Biochemist: How does the starting design, a 93-residue minibinder, sit on its target, a PadR-like family transcriptional regulator from Halorubrum?

Target: MSSPTESNAISLADLSATHRDLLWVLSQTGPSETGPLHHVLTNYYTDGIDQTRVSDTIEELIERNLVTKHTHDTTEYRLTESARRALSARQAWQAGTRTAEGGHK

Starting binder: QSLKERLADVFKRLINKFGKYAKEIYEIIKKKKLTEQQLKNIIKLLKEIEKLPVSPEIFKAAFERWKKEGGNSIISFELNLLDAKEAYEKALQ

Predicted complex (target, then binder):
Amino acid sequence: MSSPTESNAISLADLSATHRDLLWVLSQTGPSETGPLHHVLTNYYTDGIDQTRVSDTIEELIERNLVTKHTHDTTEYRLTESARRALSARQAWQAGTRTAEGGHK
Amino acid sequence: QSLKERLADVFKRLINKFGKYAKEIYEIIKKKKLTEQQLKNIIKLLKEIEKLPVSPEIFKAAFERWKKEGGNSIISFELNLLDAKEAYEKALQ
């Protein structure tokens, strides 16, 4: 059995808000531990977010093959190739928007 | 000017473009006790949202999703705008 449509990036639209936010944060920070990720997310969340919810979200992203756990000196979380591809397709769309407006970022 | 004045200014422009949905977001946010860092981050994202070429229909769809998700994260609202625009364009094909 083959999957001729595999070349398309995985859609991020079906993920929960926290899952997408965490992927976005990782794309901005690079590899990060849970604590720093929680800190960054809290600054964008008007009611804050529990560190337990961040940890649970990371585990779900690992199960979906969007995040990998790397243990070198410390435990760090990184985007997988699948996540980078999904974000890149979306970032190309955002870049076209930003280029038309003169670079808001 | 103060961060709260800058927040009100950007929302005045958003309300001009998107009407009641932007007004409802403003009323939700202004009732929160936000730190200076939260306000700075939110204002930055709202200015990015203001520049996106999205229709009021897409804005409404992103707002409705955002409310269902708890209306807590401004990152999520901008991401909902982009996702709604993509979905709408695919449905037109």

Structural biologist: Every structure and binding outcome here is a computed prediction, not a measurement. The binder's fifth helix lies across target R20, D21, W24, R90 and W93. Its third helix meets target N43 and Y44, its fourth reaches target A13 and R20, and its loops contact target Y45 through D47.

Biochemist: Binder L79 rests against target R20 and R90. If we introduce L79->Y, should we expect improvement?

Structural biologist: No, expect no meaningful change. Tyrosine adds contact with target L12 and a hydrogen bond to the target's A13 backbone, but binder D83 loses its salt bridge to target R20. These may cancel out. The starting design remains our template, the best design so far.

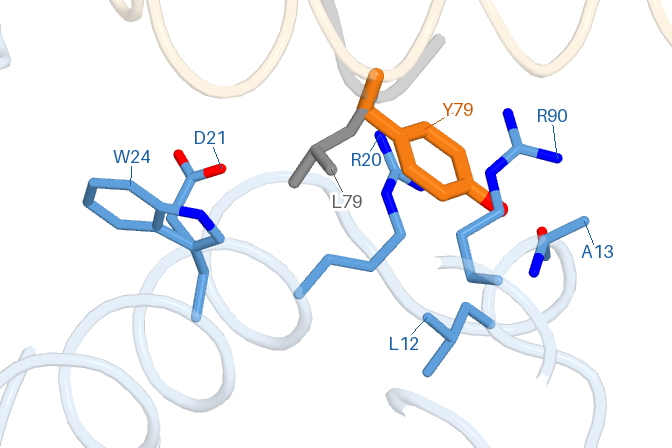
L79->Y near target L12, A13, R20 and R90, with the old side chain gray, the new one orange and target residues blue. In every panel, a dashed line is a polar contact in that particular model; the discussion ignores those that don't recur across predictions.

Biochemist: Binder K47 has no lasting contact with the target. How would binding shift with K47->S?

Structural biologist: It would probably not shift in the model. Serine makes no lasting contact either.

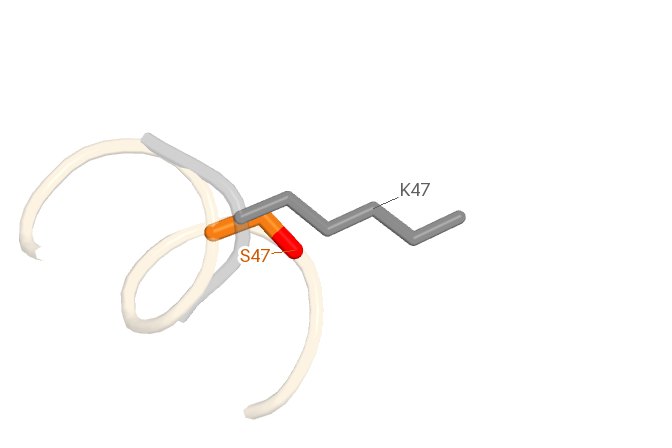
K47->S, with no target residue close enough to draw.

Biochemist: Binder I75, in the fifth helix, nestles against target D21, W24 and Y44. Does I75->L improve binding?

Structural biologist: Yes, the predicted gain is large, and this mutant becomes the template. Leucine touches the same residues, so the contacts alone don't explain it. Moving the side chain's branch away from the backbone may suit both the helix and the aromatic surface opposite.

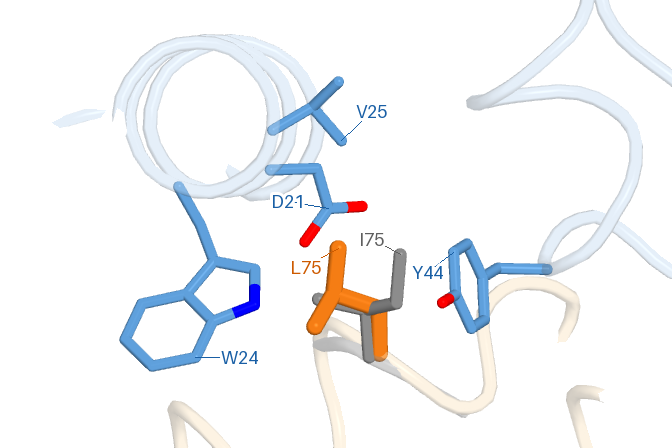
I75->L beside target D21, W24, V25 and Y44.

Biochemist: Binder N41, in the third helix, lies against target N43 and Y44. Should I expect N41->I to leave binding intact, or change it?

Structural biologist: Expect it to stay intact. Isoleucine keeps both contacts, suggesting that the amide is dispensable.

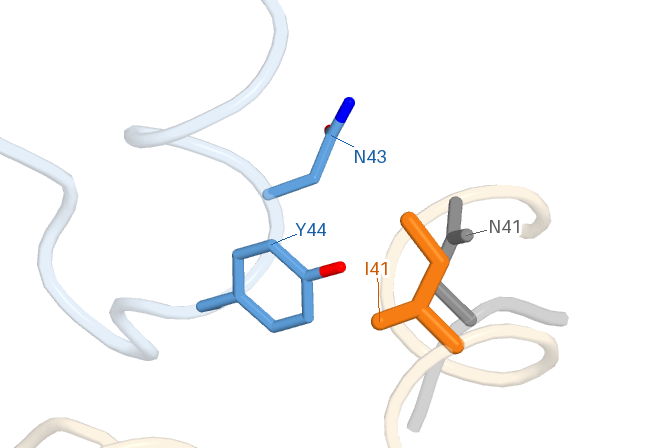
N41->I beside target N43 and Y44.

Biochemist: Binder S76 touches target A17, and its backbone hydrogen-bonds to target D21. Compared with the template, does the S76->A version bind better?

Structural biologist: Yes, predicted binding improves, and the mutation is carried forward. Alanine keeps the backbone bond, though not the contact with target A17, while binder L79 gains contact with target R90. Alanine's preference for helices may steady this segment.

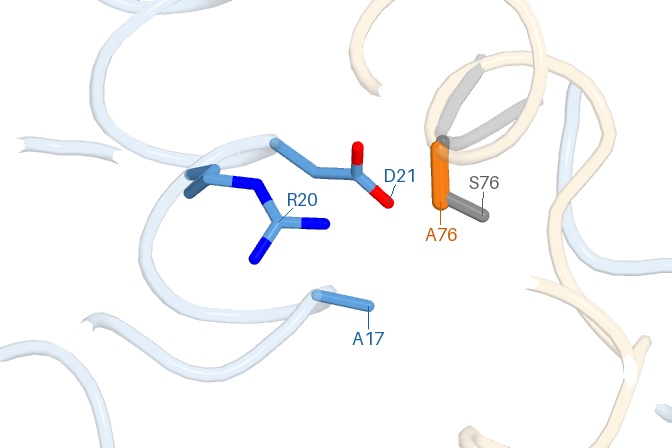
S76->A near target A17, R20 and D21.

Biochemist: Binder L45, in the third helix, leans on target Y44. Should we expect improvement from L45->F?

Structural biologist: No, expect a steep decline. Phenylalanine reaches target W24 as well as Y44, but binder N41 no longer packs against target N43, nor binder L79 against target R90. The ring may be too bulky for this spot.

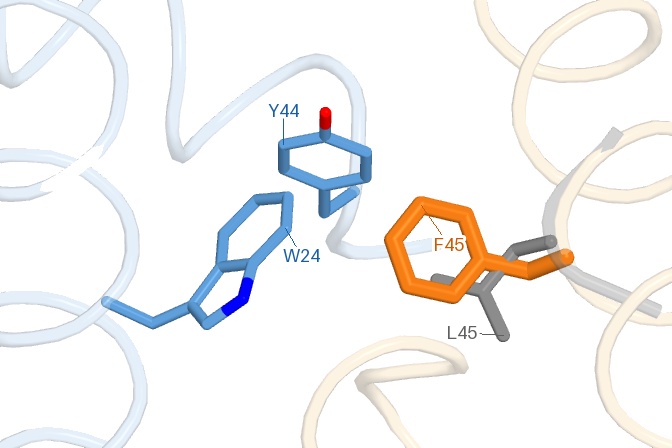
L45->F beside target W24 and Y44.

Biochemist: Binder R65, in the fourth helix, touches target A13 and hydrogen-bonds to its backbone, near the like charge of target R20. How would binding shift with R65->K?

Structural biologist: It is predicted to weaken. On this template, lysine loses hold of target A13 while staying near the positive charge, so the missing bond is a likely cause.

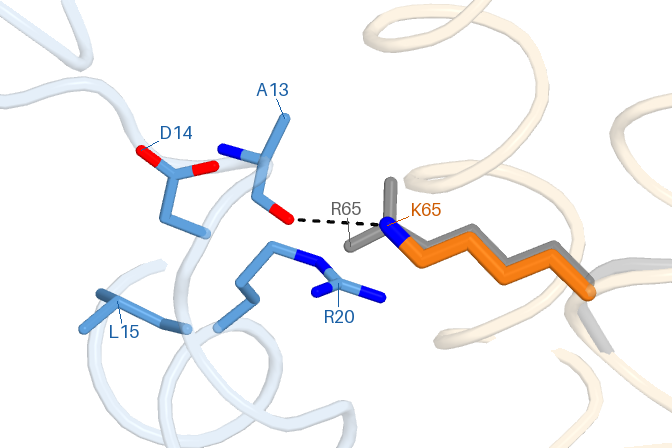
R65->K near target A13, D14, L15 and R20.

Biochemist: Does R65->I, replacing that same arginine with an uncharged residue, improve binding?

Structural biologist: No, it makes predicted binding worse. Isoleucine has no persistent target contact. Removing the repulsion apparently fails to repay the lost bond to target A13.

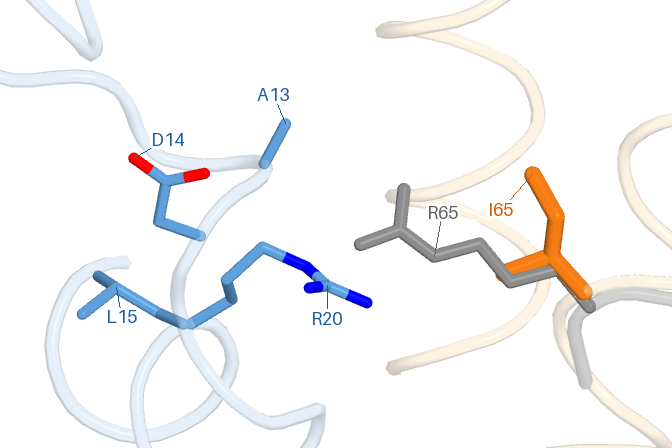
R65->I near target A13, D14, L15 and R20.

Biochemist: Binder L75 contacts target D21, W24 and Y44. Should I expect the reversal, L75->I, to leave binding intact, or change it?

Structural biologist: Expect a large change for the worse. Isoleucine keeps those partners, although binder N41 slips off target N43. This again suggests that side-chain shape matters at position 75.

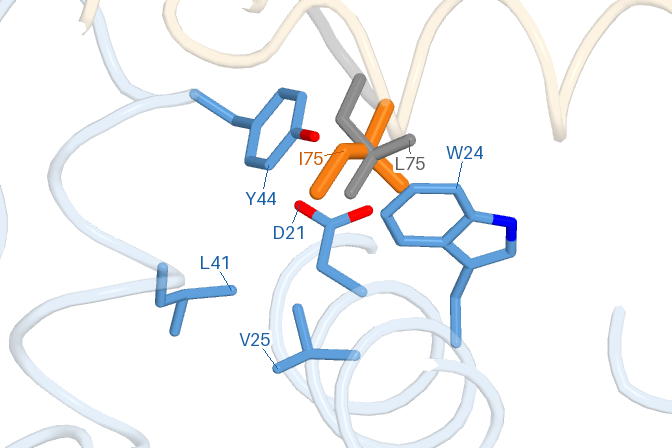
L75->I among target D21, W24, V25, L41 and Y44.

Biochemist: Binder L79 now lies against target R20, W24 and R90. Does the L79->S version bind better than the template?

Structural biologist: No, predicted binding is on a par. Serine trades that packing for a hydrogen bond to target R20, and the backbone of binder A76 bonds to the same arginine. The polar gains may offset the loss.

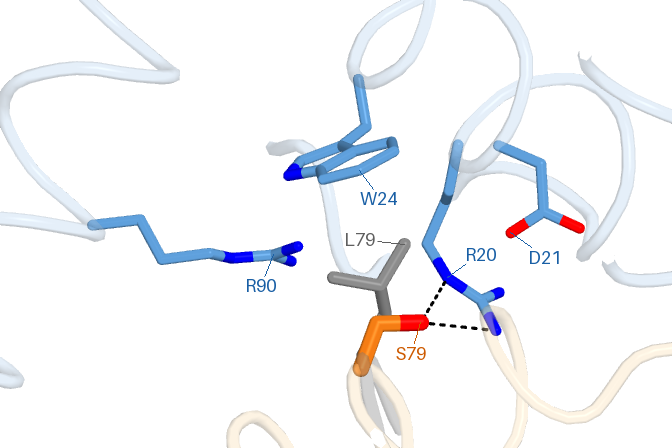
L79->S near target R20, D21, W24 and R90.

Biochemist: Binder E78, in the fifth helix, only grazes target Q94. If we introduce E78->Y, should we expect improvement?

Structural biologist: Yes, improvement is expected, and this becomes the template. Tyrosine just brushes target W24, while binder E86 gains contact with target W93 and binder L79 loses target R90. An aromatic ring may suit this neighborhood better than a charge, but such light contact leaves the cause uncertain.

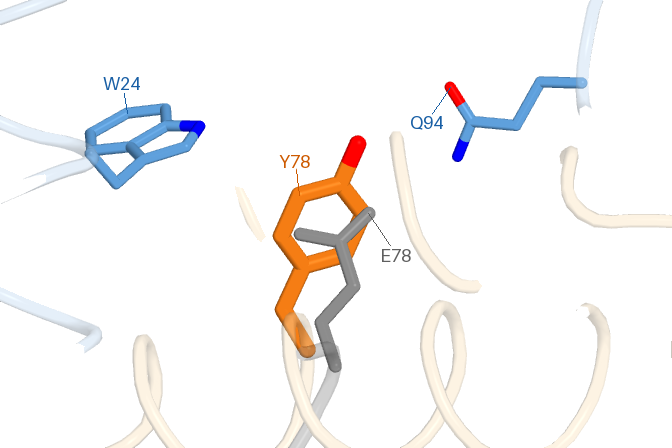
E78->Y near target W24 and Q94.

Biochemist: Binder loop residue N72 touches target Y45 and D47 and hydrogen-bonds along the target backbone from T46 to G48. How would binding shift with N72->H?

Structural biologist: Probably not at all, by the prediction. Histidine keeps only the contact with target Y45 and a backbone-to-backbone bond with target T46, so asparagine's side-chain bonds seem expendable.

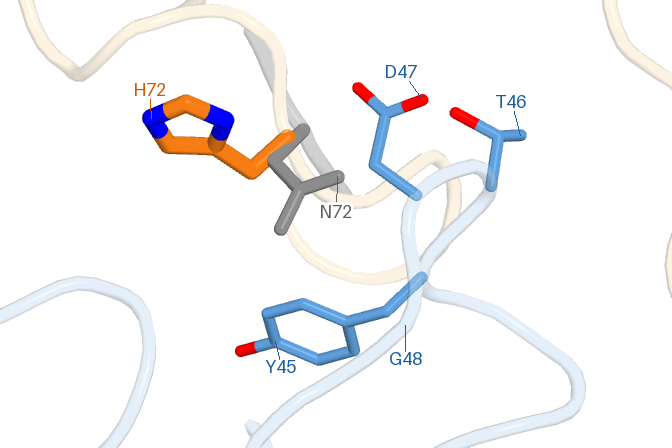
N72->H beside target Y45, T46, D47 and G48.

Biochemist: Next in that loop, binder S73 hydrogen-bonds to target D21 and touches target Y45. Does S73->R improve binding?

Structural biologist: No, it makes predicted binding far worse. Arginine gives up target D21 and forms a salt bridge with target D47, which binder K32 loses, and the whole pose shifts. The long side chain probably cannot fit where serine sits.

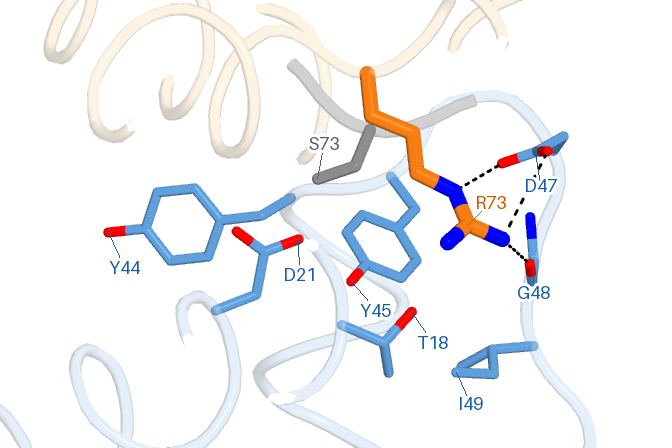
S73->R near target D21, Y45, D47 and G48.

Biochemist: Binder R65 still bonds to the backbone of target A13. With Y78 now in the template, should R65->K leave binding intact, or change it?

Structural biologist: It is predicted to stay intact. This time lysine keeps that bond, which supports the idea that the bond matters more than which residue donates it. The template retains arginine.

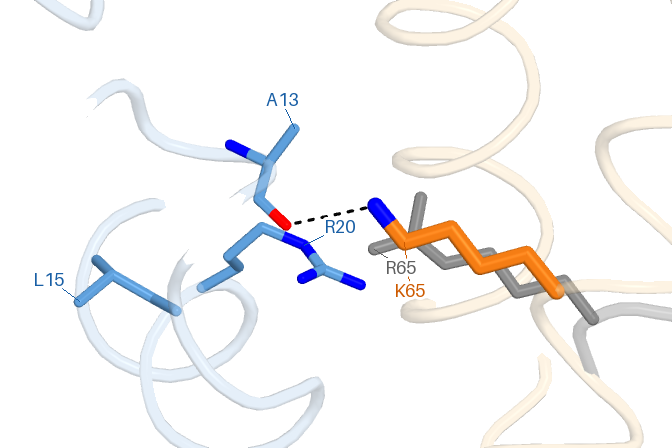
R65->K near target A13, L15 and R20.

Biochemist: Back at binder N41, against target N43 and Y44, does the N41->H version bind better than the template?

Structural biologist: No, computed binding is comparable. Histidine meets the same two residues, so there seems to be room for its ring.

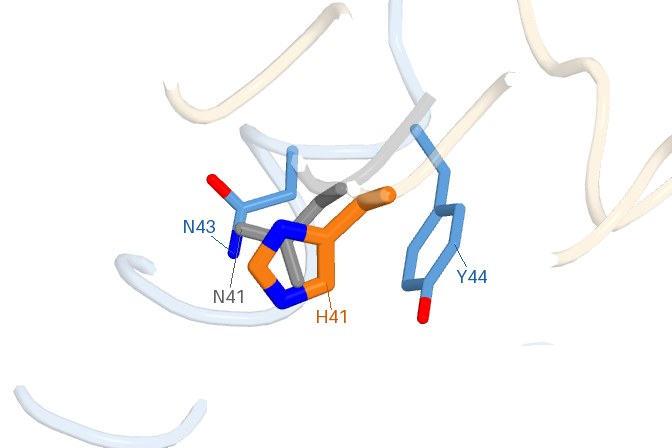
N41->H beside target N43 and Y44.

Biochemist: Binder I29, in the second helix, makes only glancing contact with target T46. Should we expect improvement from I29->Q?

Structural biologist: No, expect a decline. Glutamine's contact is just as faint, so the interface offers no explanation. Isoleucine may support the binder's own fold.

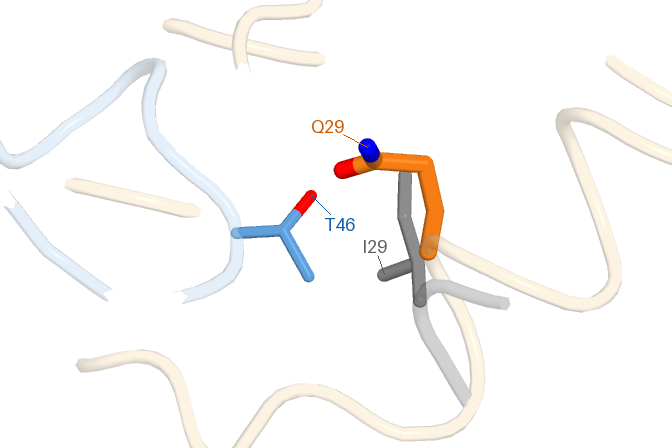
I29->Q near target T46.

Biochemist: Binder E89, late in the fifth helix, rests on target W93. How would binding shift with E89->D?

Structural biologist: No real shift is expected. The shorter aspartate loses contact with target W93, as does binder E86, suggesting that these outlying contacts contribute little.

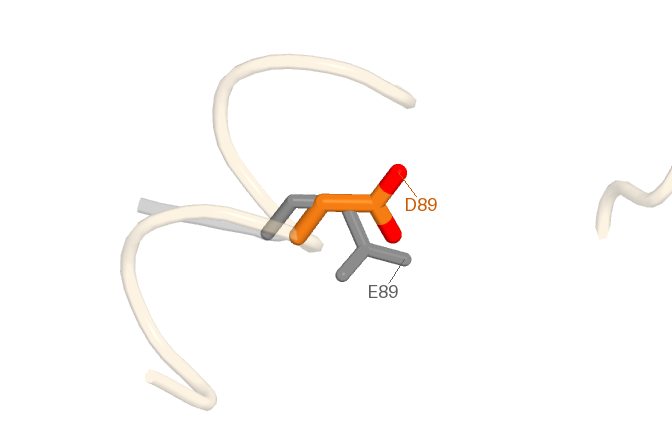
E89->D, with the old binder laid onto the new pose and no target residue close enough to draw.

Biochemist: Binder N41 still sits against target N43 and Y44. Does N41->T improve binding?

Structural biologist: No, the prediction is roughly neutral. Threonine preserves both contacts, as isoleucine and histidine do, and the bonds lost by binder Q38 and N72 to the target backbone appear tolerable.

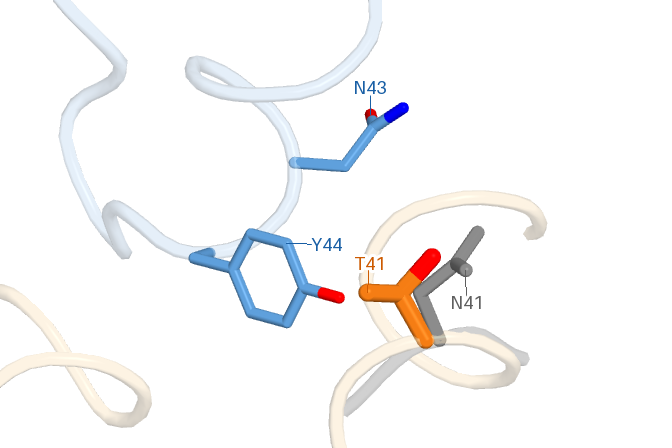
N41->T beside target N43 and Y44.

Biochemist: Binder N72 still holds the target loop from Y45 to G48. Should I expect N72->L to leave binding intact, or change it?

Structural biologist: Expect a change for the worse. Leucine touches only target Y45 and loses even the backbone-to-backbone bond with target T46. Since histidine keeps that bond, its loss is a plausible cause.

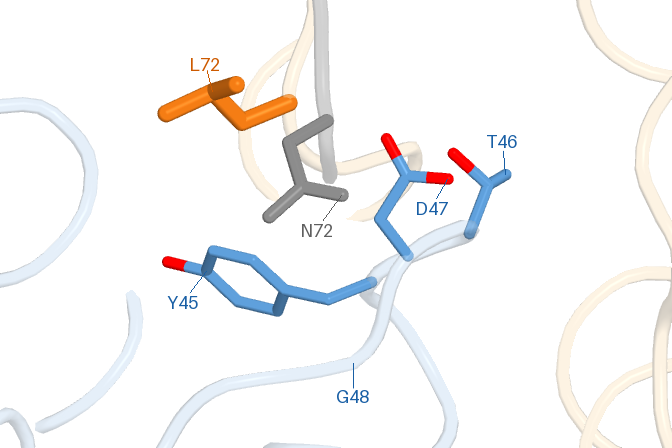
N72->L beside target Y45, T46, D47 and G48.

Biochemist: Which design comes out best overall?

Structural biologist: The one carrying I75->L + S76->A + E78->Y. It is predicted to bind far better than the start, with a confidently modelled interface.

Final binder: QSLKERLADVFKRLINKFGKYAKEIYEIIKKKKLTEQQLKNIIKLLKEIEKLPVSPEIFKAAFERWKKEGGNSILAFYLNLLDAKEAYEKALQ

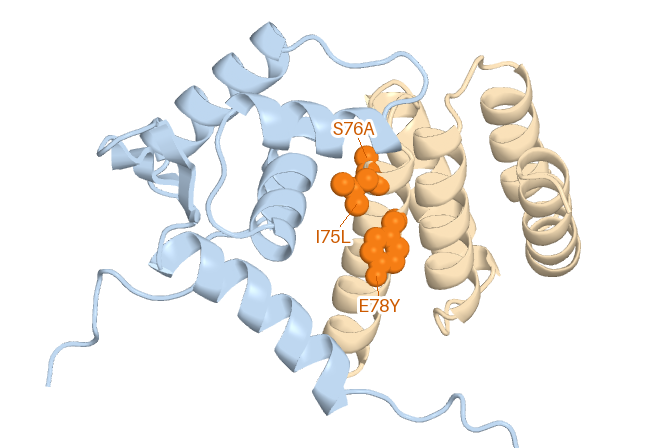
The final complex, with the target pale blue, the binder pale orange and the side chains that differ from the start as orange spheres.

Biochemist: So what does this target want from a binder?

Structural biologist: The predictions favor a closely fitted center on target D21, W24 and Y44. In the binder, that means leucine at 75 and 45, a small hydrogen-bonding serine at 73, alanine at 76 and tyrosine nearby at 78. They also favor bonds to the target backbone: a long donor at binder 65 for target A13, with arginine more dependable than lysine, and asparagine or histidine at binder 72 to preserve the pairing with target T46. Salt bridges from binder E69 and D83 to the target's arginines are present, but no mutation tests them directly.

Binder positions 41, 47, 79 and 89 tolerate the substitutions tried. The predictions argue against isoleucine at 75 or 65, bulky replacements at 45 or 73, leucine at 72 and glutamine at 29. Touching more of the target is no guarantee of a gain, and fit at the center appears to matter most.